Q: The target is EspC, a type VII secretion protein from Micromonospora: MSTDSSWGDYLSTDTSLPDVGVAAYDPVTVDAATVEPVLPEPVLDVVETEVAGAVADQDWSDWHAASGDQWADSAQDWVDYANENLAAGNYEVADSAFAHAANHADIADGNYDVSLDYSTQAATHLDTAVAEVAPYDTYGAGTSFDLAE

The starting binder is a nanobody, numbered sequentially: QVQLVESGGGSVQAGGSLRLSCAASGTTKYLSPYGWFRQAPGKEREGVAALRTKRGGTYYADSVKGRFTVSLDNAKNTVYLQMNSLKPEDTALYYCAAKFLGTGLTFLESLYDYWGQGTQVTVSA

Modelled complex:
């Protein structure tokens, strides 16, 4: 049971949970518009492996982001229930419901943390692929080089 | 009801340091994330740093990475912004903001529930 009796203040506050997609994460896309000729077969094999790894990691990142969204939605349901009970004067129920909301929001953040880890791994795979082709880019300055995903 | 009060602003020469404080009072249970925003004259307000309270984690604007550090003292309900290697471009009115029962880290202003009145930082060349 919470001893904090200030829950009444929440009735005038927007308690909606934030849009979870604005975090520091930006997916990296590699697109090869034209394959540069004359990359050695072992280099091409590494690039293909790293790109496949990046795609797989991004898929896991997306899965965990979606899982986080489901938990955030559940937290919002608890917030709505808490606010209903605040309005009805059922302060003990509201306090318990806010605690449940906080727990589900924390689980959502855990999933978003895992999602970010996977997106970071995906970016590392793409950096490795770029590094593998860099020694063979004899036209480098001023020329863009895109990789297929 | 929540009140956020910023302090620690002032004037400093380029290369100097300042530490801003944001004291939260009122019903501060479940406030997360906290954000620092800034607005230079004639410009749109922009996010600077954000911090989650329970899991930790911070997010910084590219323009301040490596120079600014956001932190929280839970016992005092106070969020700090340590600003090092200050540049004239950092001159702005700095605001603290907080979200009730939020998730993630964001610079989307419309998602923050509470805002302070701001503290002025002036960095001279």

How does it sit?

A: Along a helical face. Binder Y30, F100 and L101 gather around target F98, while binder R52, K54 and R55 form salt bridges among target D106, D109 and D113. All structures and binding changes here are computed, with no measurement to confirm them. Each trial is compared with the parent, the best design so far.

Q: Binder L101 in CDR3 touches target F98, A101 and A102. Hypothetically, would L101I make binding worse or better?

A: Better, by prediction, so it is carried forward. Isoleucine keeps F98 and A101 and trades A102 for V79. Its shape probably suits this hydrophobic patch better.

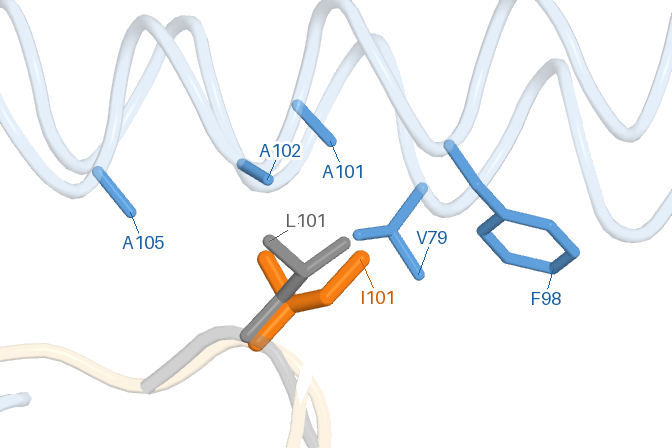
L101I near target V79, F98 and A101, with the old side chain gray, the new one orange and target residues blue. Here and below, any dashes link polar atoms that lie close in one sampled model; the discussion ignores those that don't recur across predictions.

Q: Binder Y30 touches target F98, A99 and A102, K54 pairs with target D106, and T103 meets target A105. Would Y30W with K54F and T103I outcompete the parent?

A: No, it is predicted to lose badly. No reliable pose emerges. Added bulk and the lost charge could both matter, but their effects cannot be separated.

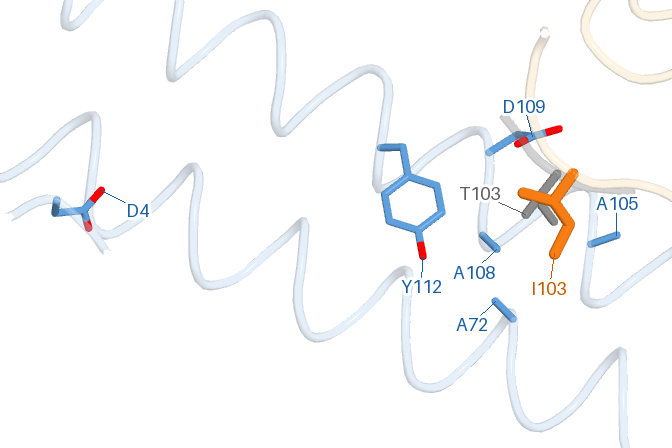
T103I near target A105, A108 and D109.

Q: Binder I101 sits against target V79, F98 and A101, G104's backbone hydrogen-bonds to target D109, and L105 grazes target S6. What are I101V, G104V and L105D together likely to do to binding?

A: Likely diminish it greatly. The binder's placement becomes uncertain. Valine may underfill position 101 or crowd 104, and aspartate brings negative charge toward an acidic target.

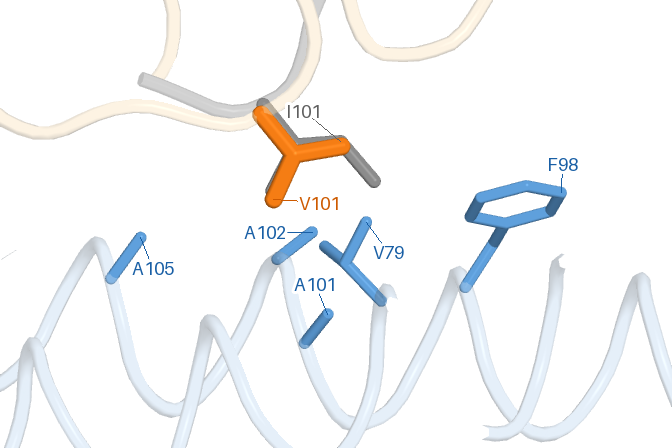
I101V near target V79, F98 and A101.

Q: Binder R55 bonds to target D106 and touches D109 and G110, while L105 and T106 just brush target S6. Does R55Y with L105N and T106H make a better binder?

A: Yes, it is predicted to, and this becomes the parent. Y55 rests on target D106, H106 hydrogen-bonds to target D109, and N105 has no lasting contact. The pose shifts: binder K54 loses its packing against D106, while K29 gains a salt bridge and Y30 hydrogen bonds to target D95. These new anchors may explain the gain, though no single mutation can be credited.

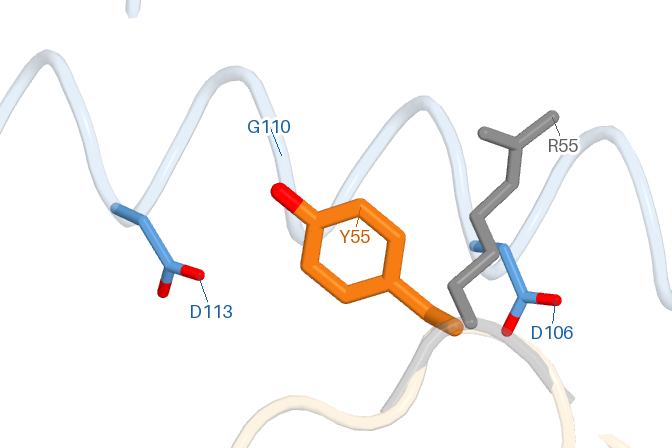
R55Y near target D106, G110 and D113.

Q: Binder Y30 now hydrogen-bonds to target D95 and lies against F98 and A99. Say we engineered in Y30L. Gain, loss, or no real change?

A: A large predicted loss, with no dependable pose. Leucine lacks both the ring and the hydroxyl, which suggests this site needs tyrosine's mix of packing and hydrogen bonding.

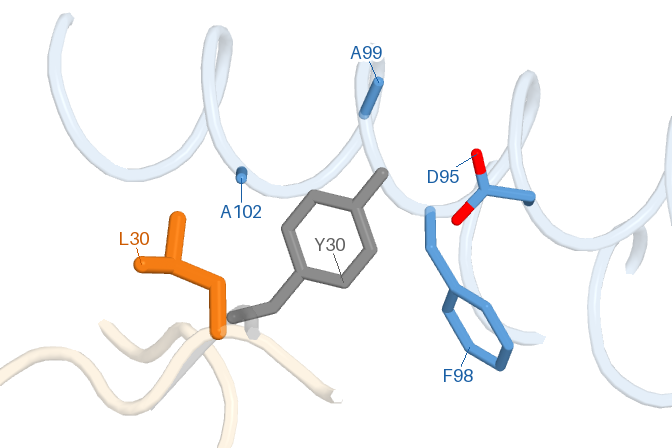
Y30L near target D95, F98 and A99.

Q: Binder Y59 in CDR2 touches and hydrogen-bonds to target D113. Does Y59F bind more tightly than the parent?

A: No, less tightly, as modelled. F59 keeps no steady contact. The pose shifts, with binder H106 losing its bond to target D109 and T103 gaining one to that residue's backbone. Only the hydroxyl is removed, so it probably secures this edge.

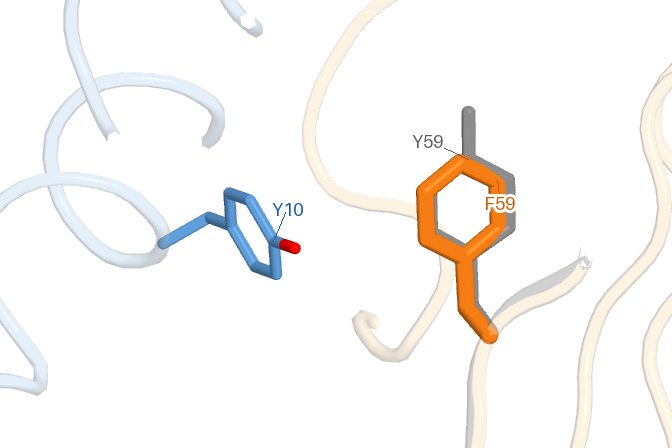
Y59F with target Y10.

Q: Binder Y30 holds target D95, K54 skims target N103 and D106, and Y55 leans on that D106. Would Y30D, K54R and Y55I together make binding worse or better?

A: Far worse, by prediction, and no clear pose remains. Aspartate at 30 may be repelled by target D95, though the other mutations could contribute.

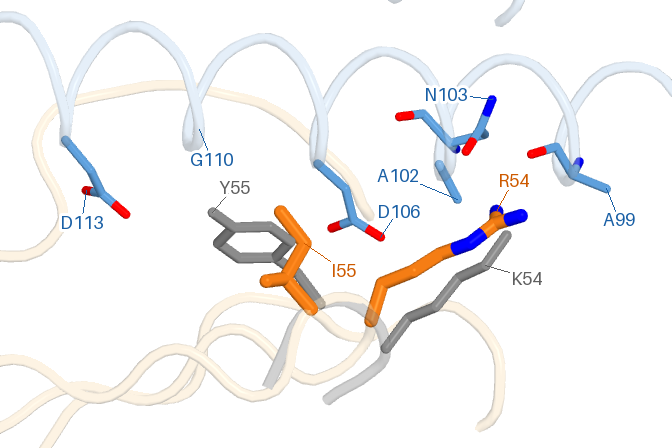
K54R and Y55I near target N103, D106 and G110.

Q: Besides Y30's hold on target D95, binder T103 fits against target A105 and A108, hydrogen-bonding to A105's backbone and to D109. Binder H106 also bonds to D109. Would Y30R with T103Y and H106R outcompete the parent?

A: No, it would plausibly lose by a wide margin. It finds no trustworthy pose. Arginines look suited to an acidic target, but charge may not compensate for lost fit.

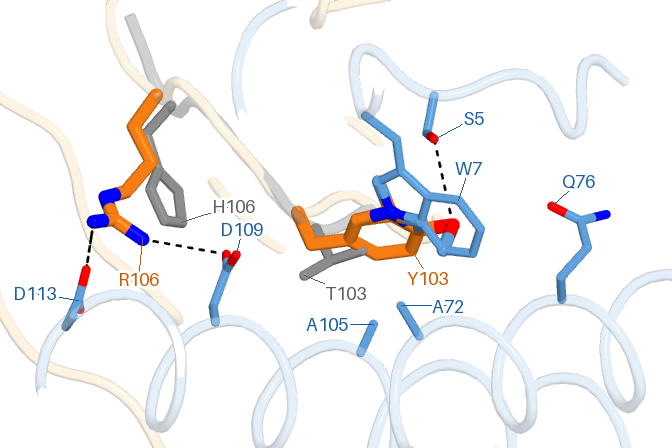
T103Y and H106R near target A72, A105 and D109.

Q: Binder Y30, F100 and I101 all touch target F98. What are Y30R, F100V and I101K likely to do?

A: Likely weaken binding severely. The pose is unresolved. Removing both rings and putting a charge in the hydrophobic patch probably dismantles the cluster around F98.

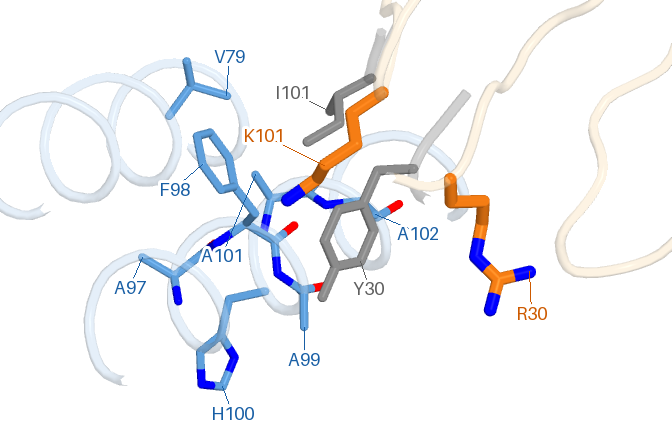
I101K and Y30R near target V79, F98 and A99.

Q: Binder K29 pairs with target D95, I101 covers the patch at target V79, and G104 bonds to target D109. Does K29R with I101V and G104S make a better binder?

A: No, a much worse one in prediction, without a convincing pose. The mutations look mild, but this is another failure combining valine at 101 with a side chain at 104. Either might be responsible, and K29R is not cleared.

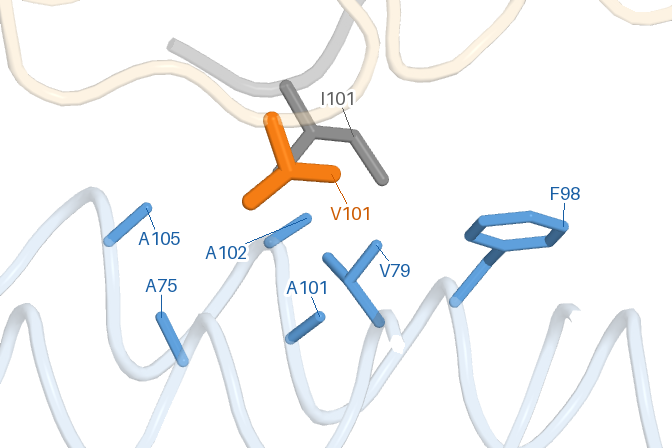
I101V near target V79, F98 and A102.

Q: Binder T103 nestles against target A105 and A108 and bonds to D109. Say we introduced T103R alone. Gain, loss, or no real change?

A: A large computed loss, with no settled placement. Arginine could in principle pair with D109, but the space probably demands something small. That also fits the failed variants carrying bulkier isoleucine or tyrosine here.

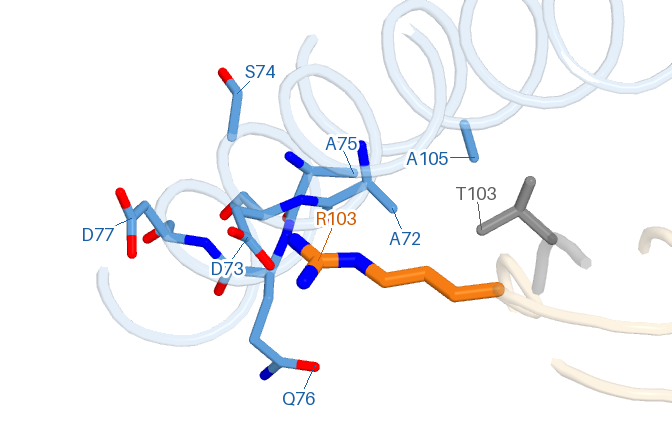
T103R near target A72, Q76 and A105.

Q: Binder H106 hydrogen-bonds to target D109. Does H106D bind more tightly than the parent?

A: No, far less tightly, as predicted. The binder adopts a different pose, where its new aspartate has no stable contact. Repulsion from target D109 is a likely cause.

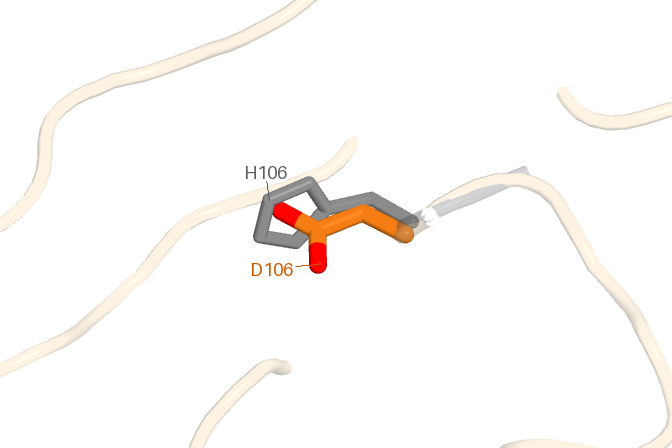
H106D, with no target residue close enough to draw.

Q: Binder Y30 and I101 flank target F98, and G104's backbone meets target D109. Would Y30L, I101E and G104N together make binding worse or better?

A: Much worse, the prediction says, with no credible pose. Y30L already fails alone, so little can be learned about the others, though glutamate seems ill suited to a hydrophobic patch.

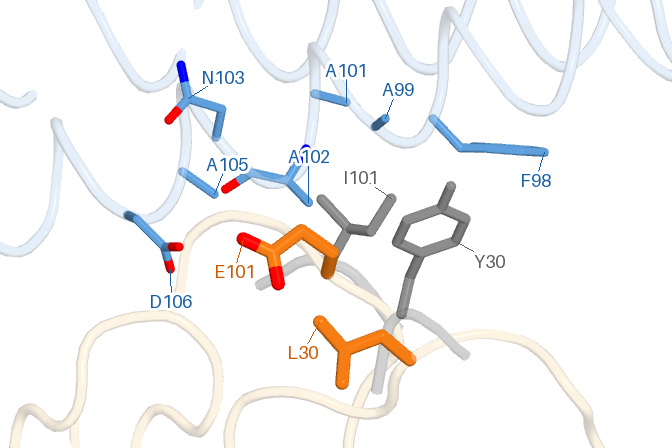
I101E and Y30L near target F98, A101 and A102.

Q: Binder R52 in CDR2 lies against target D106 and D109, forming salt bridges with both. Would R52N outcompete the parent?

A: No, it is expected to fall far behind. The pose changes and N52 has no consistent contact. Short, neutral asparagine presumably cannot span those carboxylates.

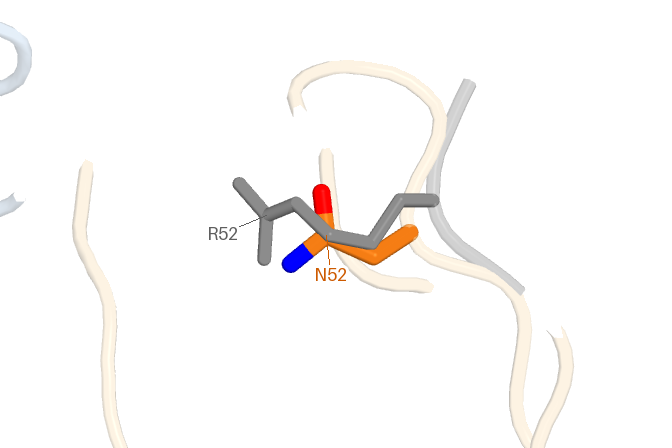
R52N, with no target residue near enough to draw.

Q: Binder Y55 rests on target D106, G102 lightly touches target A105 and D109, and H106 bonds to D109. What are Y55R, G102F and H106D likely to do?

A: Likely reduce binding sharply, leaving the pose undetermined. H106D is damaging alone, so this does not show whether restoring arginine at 55 or enlarging 102 hurts.

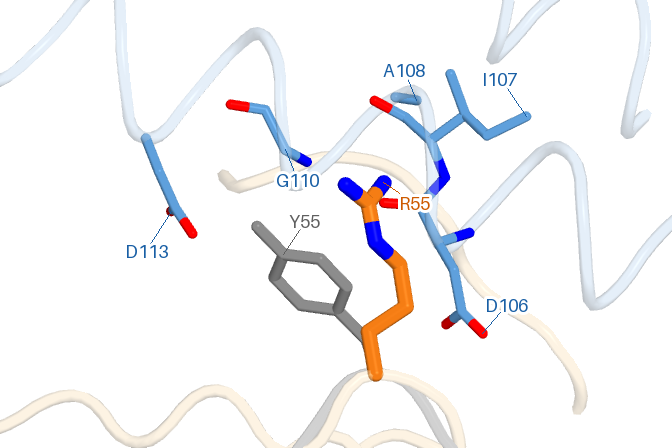
Y55R near target D106, G110 and D113.

Q: Which design is best overall?

A: The one carrying L101I, R55Y, L105N and T106H. It is predicted to bind better than the start, with moderate confidence in its interface: QVQLVESGGGSVQAGGSLRLSCAASGTTKYLSPYGWFRQAPGKEREGVAALRTKYGGTYYADSVKGRFTVSLDNAKNTVYLQMNSLKPEDTALYYCAAKFIGTGNHFLESLYDYWGQGTQVTVSA

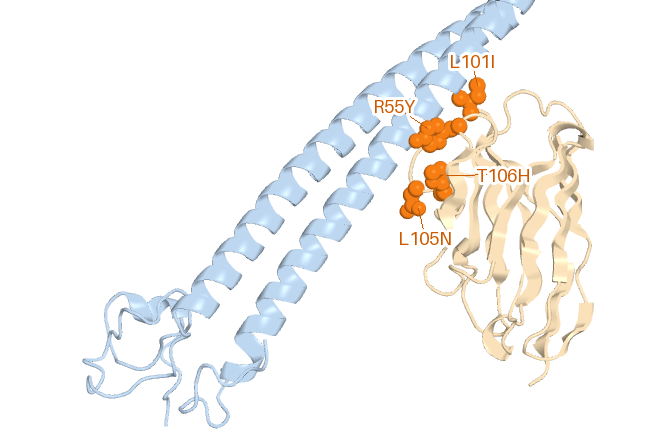
The final complex, with the target pale blue, the binder pale orange and side chains that differ from the start as orange spheres.

Q: What does this target want from a binder?

A: The predictions favor hydrophobic cover around target V79 and F98, from binder I101, F100 and Y30, alongside well-placed partners for the target's aspartates. Binder K29 and Y30 meet D95, R52 spans D106 and D109, H106 and G104's backbone bond to D109, and Y59 reaches D113. Binder Y55 also rests on target D106.

Single mutations give the firmest support, favoring tyrosine at binder positions 30 and 59, arginine at 52, isoleucine over leucine at 101 and compact threonine at 103. The predictions argue against negative charge at 106, bulk at 103 and losing either tyrosine's hydroxyl at 30 or 59. Keeping glycine at 104 and avoiding charge at 101 also look prudent, though that evidence comes only from combined mutations.